# Fitting a helical minibinder to a bacterial SCP orthologue domain

Let us begin with the surface that the binder covered. It comprised a loop near the target's N terminus, the helix following that loop, part of a second helix and the C-terminal tail, with hydrophobic side chains lying among polar ones. The target was a bacterial SCP orthologue domain-containing protein from Actinomycetota, and this sequence may represent just one domain of it.

Target: MILSYEHNLEISKTTEQVAVKYCLQLLHEKVPGNSVEVRIPPHAAVQVIEGIKHKRGTPPAVIEMDAKTWIHLAIGKTTWVTAKSKGLISASGERADLSTVLPLLSAQDLG

Starting binder, 66 residues: MTEKEFEEKLDKMLEEAEKNPSLETMLGKAAIFLIVGAEGNPELLKLQDKVDEKAIEAYEEKLKNQ

The predicted pose of the binder on its target:
Amino acid sequence: MILSYEHNLEISKTTEQVAVKYCLQLLHEKVPGNSVEVRIPPHAAVQVIEGIKHKRGTPPAVIEMDAKTWIHLAIGKTTWVTAKSKGLISASGERADLSTVLPLLSAQDLG
Amino acid sequence: MTEKEFEEKLDKMLEEAEKNPSLETMLGKAAIFLIVGAEGNPELLKLQDKVDEKAIEAYEEKLKNQ
């Protein structure tokens, strides 16, 4: 038998984007606001966490990571501290810390 | 979990997503289930066409309503 399985074993951009956006929506619902921008390129970004009124010239707080890290944080497969210590999260600015609001889904929710 | 049991759960999630007015949101749960499952069994990624088809349908329906 030469081949018995398909070679197309990569996550499609569509499937990944849907998962990323769902987790970002859960985050926004849990901690609505506009003091922190969470960016998961190339798929999406959301503003979250209530804070002090934004003034002109104040740098926005920004969190950035790839889709895999984001999904793993959302489901509790890794922690904020662990992912950040591995250099998987870029976080700058005031309130750029999601440790108190993660995970967003339990293992039981996923079956 | 067998591949058949996994597919049955995925199909149930996709049915639930169709019943929910926020189809794009509920499809995300199915997509996460697939992505996580595929980390343990990469052959499960063959099922992502089911998620992608529903995502494309939801996007096209959204454009009709603009």

Every structure and every shift in binding here came from a computational prediction, not from an experiment.

At the start, the binder's second helix supplied most of the contacts, while its third met the target from L9 to T15. In each round, a script changed the baseline, meaning the best design so far. I will always label target residues as the target's; all others belong to the binder.

## Round 1: G28A + A31F + F33I + E39Q

All four changes fell in helix 2. G28 grazed target V18, A19 and Y22, A31 rested on target V18 and A19, and F33 lay against target L110. E39 hydrogen-bonded to target H72 and formed a salt bridge with target K77.

The calculation strongly disfavored this variant and gave it no reliable pose. Perhaps phenylalanine could not fit where alanine had sat, but any of the changes could have contributed.

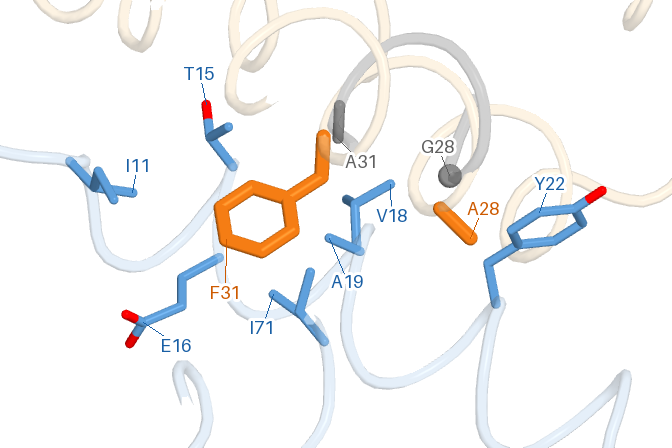
A31F and G28A overlaid on the baseline's pose near target V18, A19 and Y22, with old side chains gray, new ones orange and target residues blue. Each close-up shows one of several predicted models, with close polar atoms joined by dashes; the discussion ignores those that don't recur across predictions.

## Round 2: Q48W

In helix 3, Q48 lay against target I11 and S12, hydrogen-bonding to target S12 and the backbone of target E10.

Tryptophan scored below the baseline. It touched target I11, S12 and T15 without those hydrogen bonds, and V51 settled onto target T15. The large ring probably suited this loop poorly.

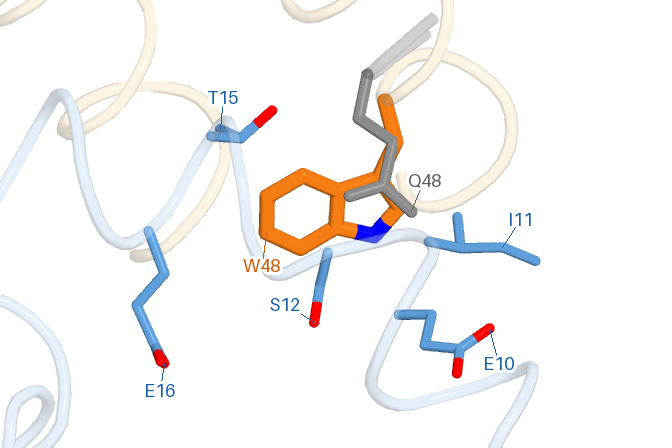
Q48W beside target E10, I11, S12 and T15.

## Round 3: P42M + V51T + D52H

Still in helix 3, P42 brushed target L9 and V51 brushed target T15. D52 touched target T14 and hydrogen-bonded to target S12 and T15, including the latter's backbone.

These changes were predicted to impair binding severely, and no dependable pose emerged. Aspartate is well suited to accepting hydrogen bonds at the start of a helix, so I suspect its loss, although it was not tested alone.

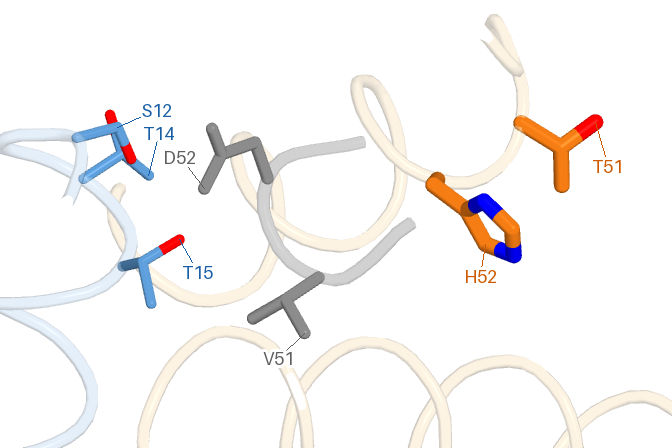
D52H and V51T placed on the baseline's pose, with target S12, T14 and T15.

## Round 4: I32V

I32, midway along helix 2, nestled among target A19, Y22, C23 and L110.

Valine scored about level with the baseline and was not kept. One carbon smaller, it retained only target A19 and L110, suggesting that the extra reach added little.

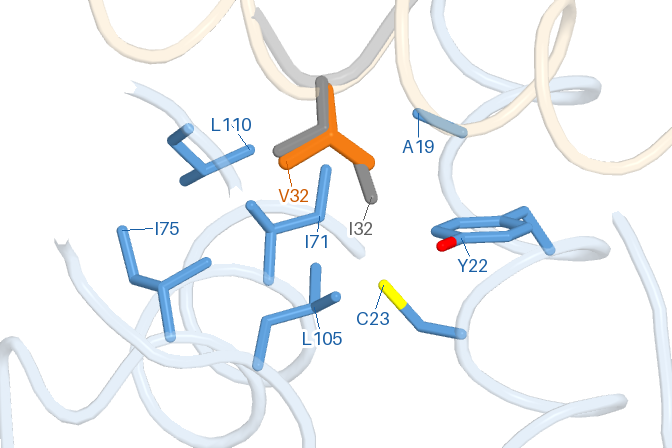
I32V among target A19, Y22, C23 and L110.

## Round 5: P42M + E43V + D52H + A55T

Along helix 3, P42 and E43 skimmed target L9, A55 skimmed target T14 and V18, and D52 made its hydrogen bonds to target S12 and T15.

The result was a far poorer predicted binder that could not be placed with confidence. Losing the aspartate again seemed the likeliest cause, though P42M was also shared with round 3.

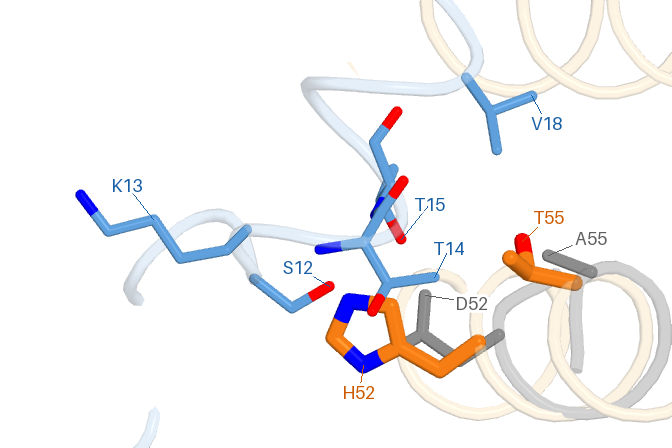
D52H and A55T superimposed on the baseline's pose, near target S12, T14, T15 and V18.

## Round 6: E39N + P42Q + E43R

Around the turn from helix 2 to helix 3, E39 engaged target H72 and K77, while P42 and E43 only just reached target L9.

Predicted binding hardly moved, so the baseline stayed. N39 lost target H72 and the salt bridge, and R43 found no lasting partner. However, Q42 hydrogen-bonded to the backbone of target L9, and binder K9 to that of target G111. Gains may have balanced losses.

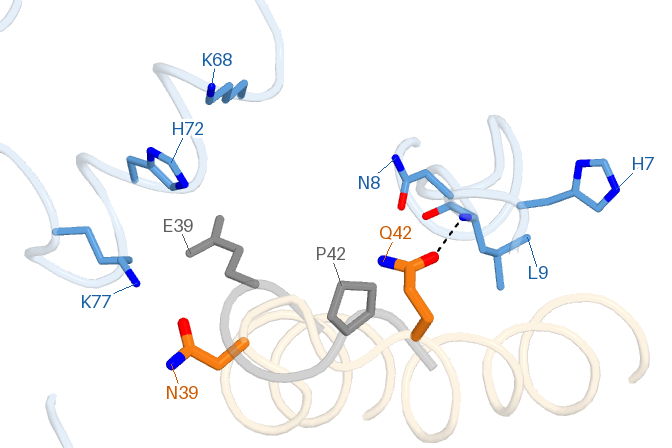
E39N and P42Q with target L9, H72 and K77.

## Round 7: E39R + L45F + A55M

E39 paired with target H72 and K77. In helix 3, L45 covered target L9, E10 and I11, and A55 lightly touched target T14 and V18.

This combination scored far below the baseline, with no trustworthy pose. Arginine might have been repelled by target K77, or the larger helix 3 residues might have crowded the interface.

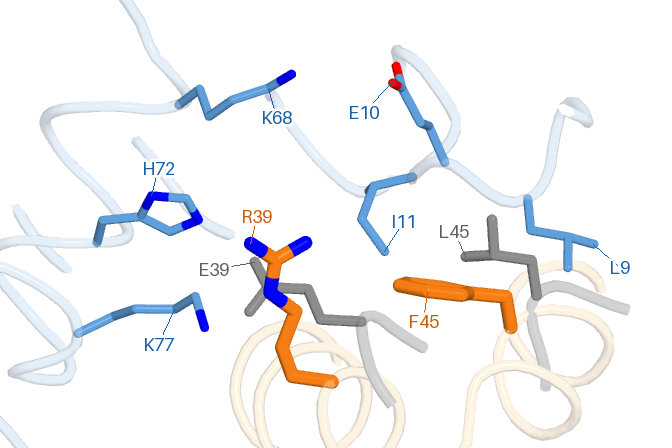
L45F and E39R with target L9, I11, H72 and K77.

## Round 8: T25S + A31S + E43K + L45I

On helix 2, T25 met target Y22, and A31 met target V18 and A19. On helix 3, E43 grazed target L9, and L45 spanned target L9 to I11.

The calculation had no real preference, and the baseline was retained. S25 kept its partner, while S31 added target T15 and a hydrogen bond to the backbone of target A19. I45 lost target I11, and K43 made no stable contact. The interface changes were apparently modest enough to be tolerated together.

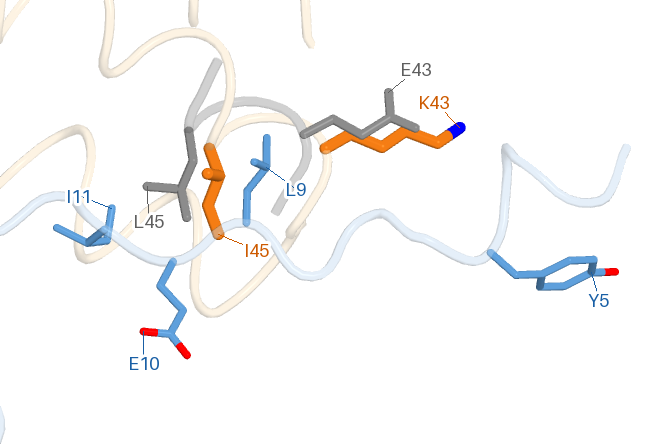
L45I and E43K near target L9, E10 and I11.

## Round 9: L34H

L34, in helix 2, made only glancing contact with target T15.

Histidine was predicted to diminish binding. It scarcely touched the target either, yet the pose shifted: F6, E7 and L10 of helix 1 gained contacts, while I32 left target L110 and L45 left target L9 and E10. The leucine may have helped hold the binder's helices in position.

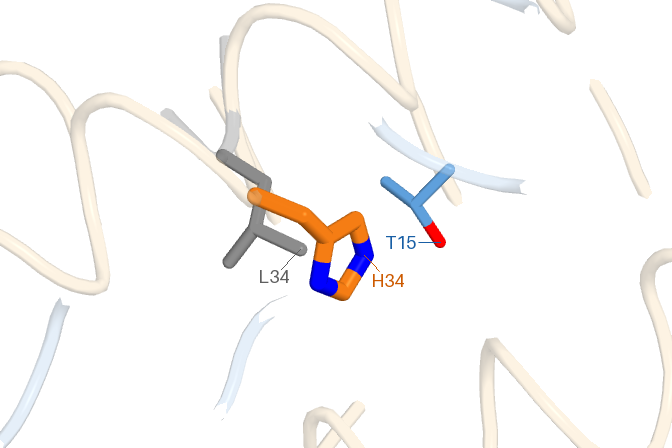
L34H next to target T15.

## Round 10: K29Y + I32K + I35L + Q48L

In helix 2, K29 leaned on target Y22 and hydrogen-bonded to the backbone of target D109, I32 occupied the patch around target A19, and I35 touched target I11 and T15. Q48 bonded to target E10 and S12.

The variant was heavily disfavored by the calculation, and its placement was uncertain. Putting a charged lysine into a hydrophobic patch was one plausible cause.

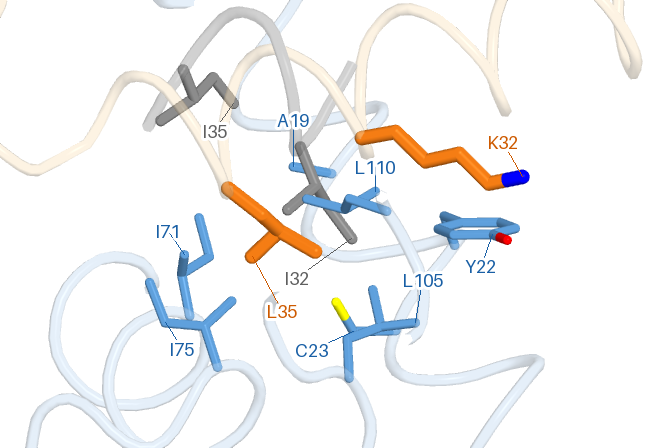
I32K and I35L with target A19, C23, I71 and L110.

## Round 11: E39D

This change kept the charge but shortened the side chain that reached target H72 and K77.

Aspartate made a poorer predicted binder. Its salt bridge survived, but contact with target H72 vanished, and A31 and I32 lost some packing, although E24 gained a salt bridge to target K21. Reach probably mattered here; in round 6, new hydrogen bonds may have masked a similar loss.

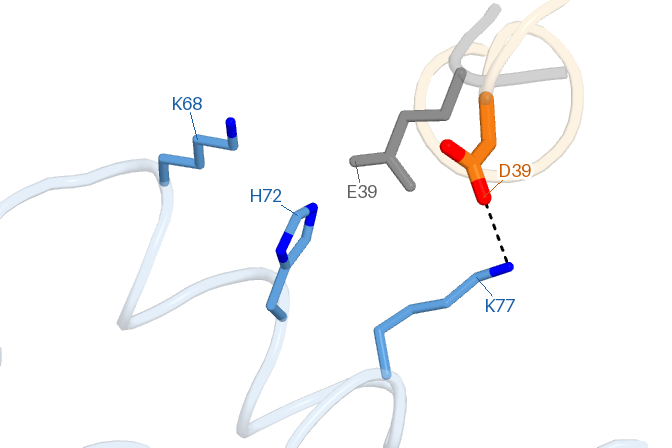
E39D with target H72 and K77.

## Round 12: I32V + V36E + Q48V

I32 sat among target A19, Y22, C23 and L110. V36, one turn further along, touched target I75, and Q48 hydrogen-bonded to target E10 and S12.

Together these changes were predicted to improve binding, and they became the baseline. V32 held target A19 and L110, E36 still touched target I75, V48 rested on target I11, and V51 gained target T15. Evidently the glutamine's hydrogen bonds were dispensable. Since I32V alone had been neutral, the other changes probably mattered, but the contacts did not clearly explain the gain.

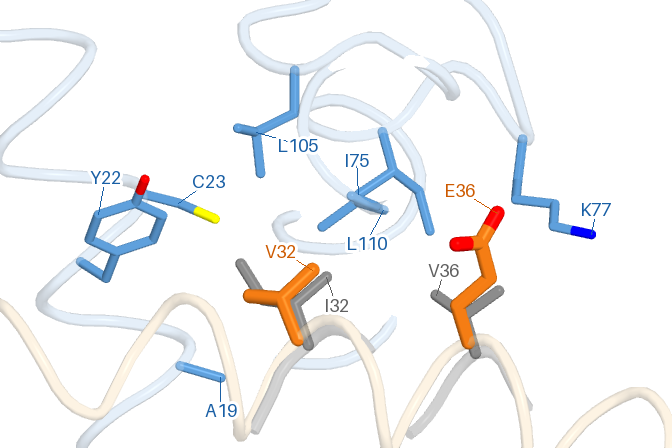
I32V and V36E near target A19, I75, K77 and L110.

## Round 13: E43F

E43, early in helix 3, had no persistent target contact in this baseline.

With phenylalanine there, the design scored far below the baseline and lacked a convincing pose. No direct contact explained this, though an exposed aromatic ring may have unsettled the binder itself.

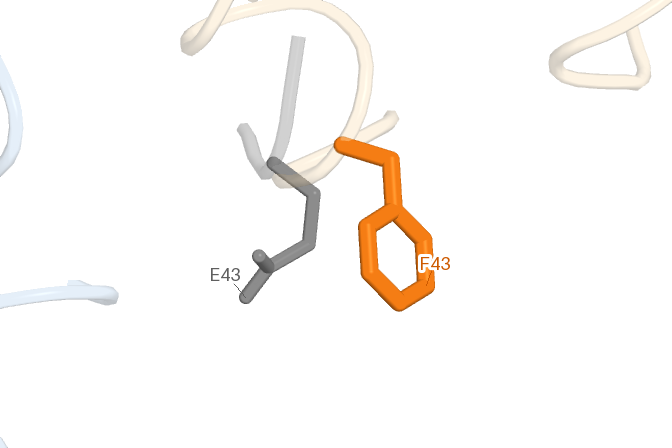
E43F, with no target residue near enough to be drawn.

## Round 14: N20S + T25S + V51L + Y59K

Neither N20, in a loop, nor Y59, late in helix 3, steadily touched the target. T25 by then lay against target Q25, and V51 against target T15.

The calculation favored this set, and all four changes were carried forward. S25 hydrogen-bonded to target Q25, L51 merely brushed target T15 and V18, and S20 and K59 had no regular partners. The new bond may have helped, but no single change could be credited.

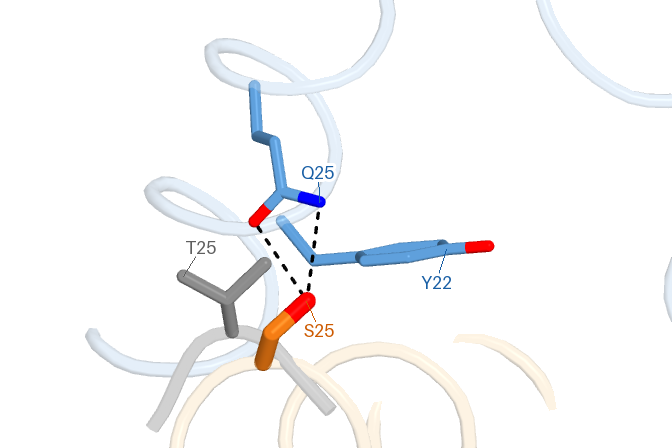
T25S beside target Y22 and Q25.

## Round 15: L27K + K29W + E39W + A55T

In helix 2, L27 skimmed target V18, K29 touched target Y22 and L110, and E39 bonded to target H72. A55 grazed target T14.

These changes were predicted to diminish binding sharply, leaving no credible pose. Two tryptophans on the binding helix may simply have been too bulky.

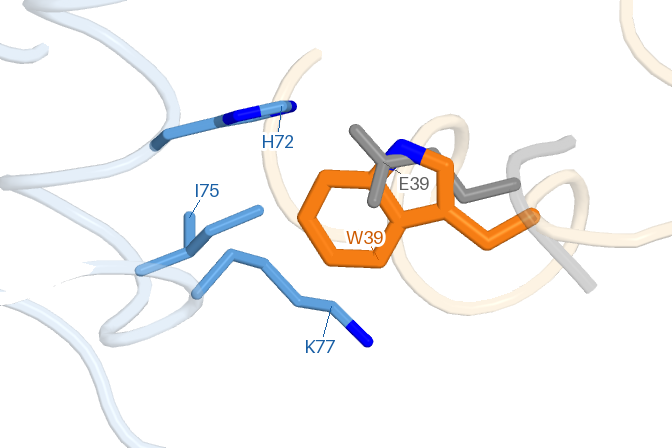
E39W laid onto the baseline's pose, with target H72, I75 and K77.

## Round 16: E24I + V32I + E39K + A55T

E24, early in helix 2, formed a salt bridge with target K21. V32 contacted target A19, L105 and L110, E39 bonded to target H72, and A55 just reached target T14.

This was a much poorer predicted binder. I32 regained target Y22 and C23, T55 rested on target T14, and E36 paired with target K77. But I24 lost the salt bridge, and K39 gave up target H72 while bringing positive charge near target K77. Those electrostatic costs probably outweighed the gains.

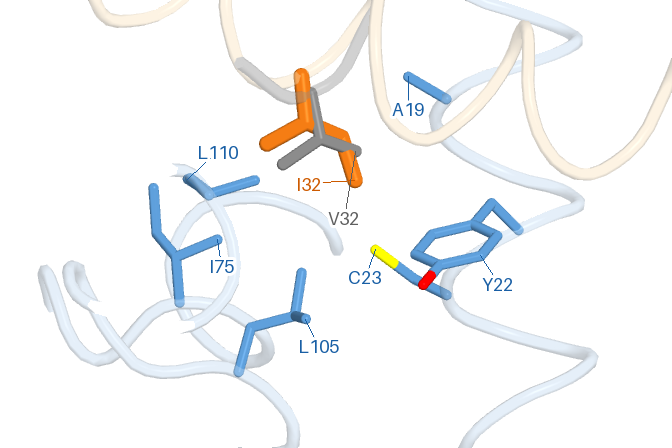
V32I among target A19, Y22, C23 and L110.

## Round 17: A55V

Here A55, with its faint contact to target T14, was changed on its own.

Valine was predicted to boost binding and entered the baseline. It lay against both target T14 and V18, so its two extra methyl groups likely filled a small gap between the helices.

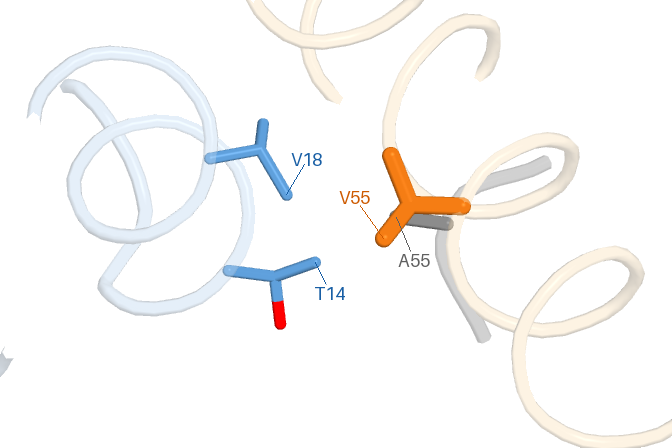
A55V facing target T14 and V18.

## Round 18: K9Q + A31S + K59Y

In this baseline, K9 of helix 1 hydrogen-bonded to the backbone of target G111, A31 sat on target T15 and A19, and K59 hydrogen-bonded to target Q17.

The variant scored far below the baseline. Q9 lost steady contact, Y59 only grazed target V18 and K21, and S31 kept the alanine's partners. Since A31S had been tolerated in round 8, the lost lysine bonds were the likelier explanation, though neither was isolated.

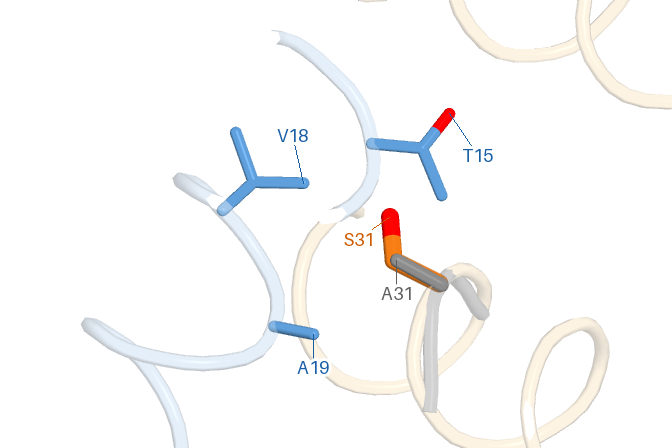
A31S with target T15, V18 and A19.

## The final design: N20S + T25S + I32V + V36E + Q48V + V51L + A55V + Y59K

The best design combined the changes from rounds 12, 14 and 17. It was a far better predicted binder than the start, with a confidently modelled interface.

Final binder: MTEKEFEEKLDKMLEEAEKSPSLESMLGKAAVFLIEGAEGNPELLKLVDKLDEKVIEAKEEKLKNQ

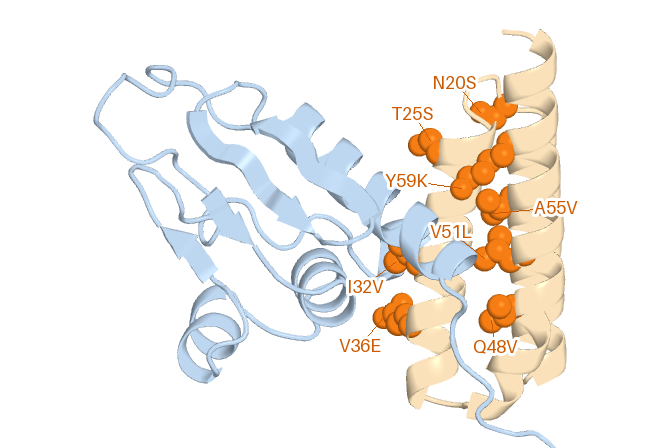
The whole final complex, with the target pale blue, the binder pale orange and the side chains that differ from the start as orange spheres.

So what did this target want from a binder? The predictions favored a hydrophobic center built mostly from compact side chains. On helix 2, A31 and V32 met target A19, V32 and F33 met target L110, and I35 spanned target I11, T15 and I71. On helix 3, L45 and V48 covered the loop around target I11, and L51 met target T15. The clearest single gain came from valine at position 55, against target T14 and V18.

Around that center, they favored polar side chains of suitable reach, especially D52 for target S12 and T15, and E39 for target H72. Further hydrogen bonds ran from K9, S25, K29 and K59 to target G111, Q25, D109 and Q17, respectively.

As for what to avoid, the predictions disfavored tryptophan at binder position 48, histidine at 34, aspartate at 39 and phenylalanine at 43, each on its own. With less certainty, because these came only in combinations, they also argued against bulk at 31, lysine at 32, positive charge at 39 and giving up the aspartate at 52.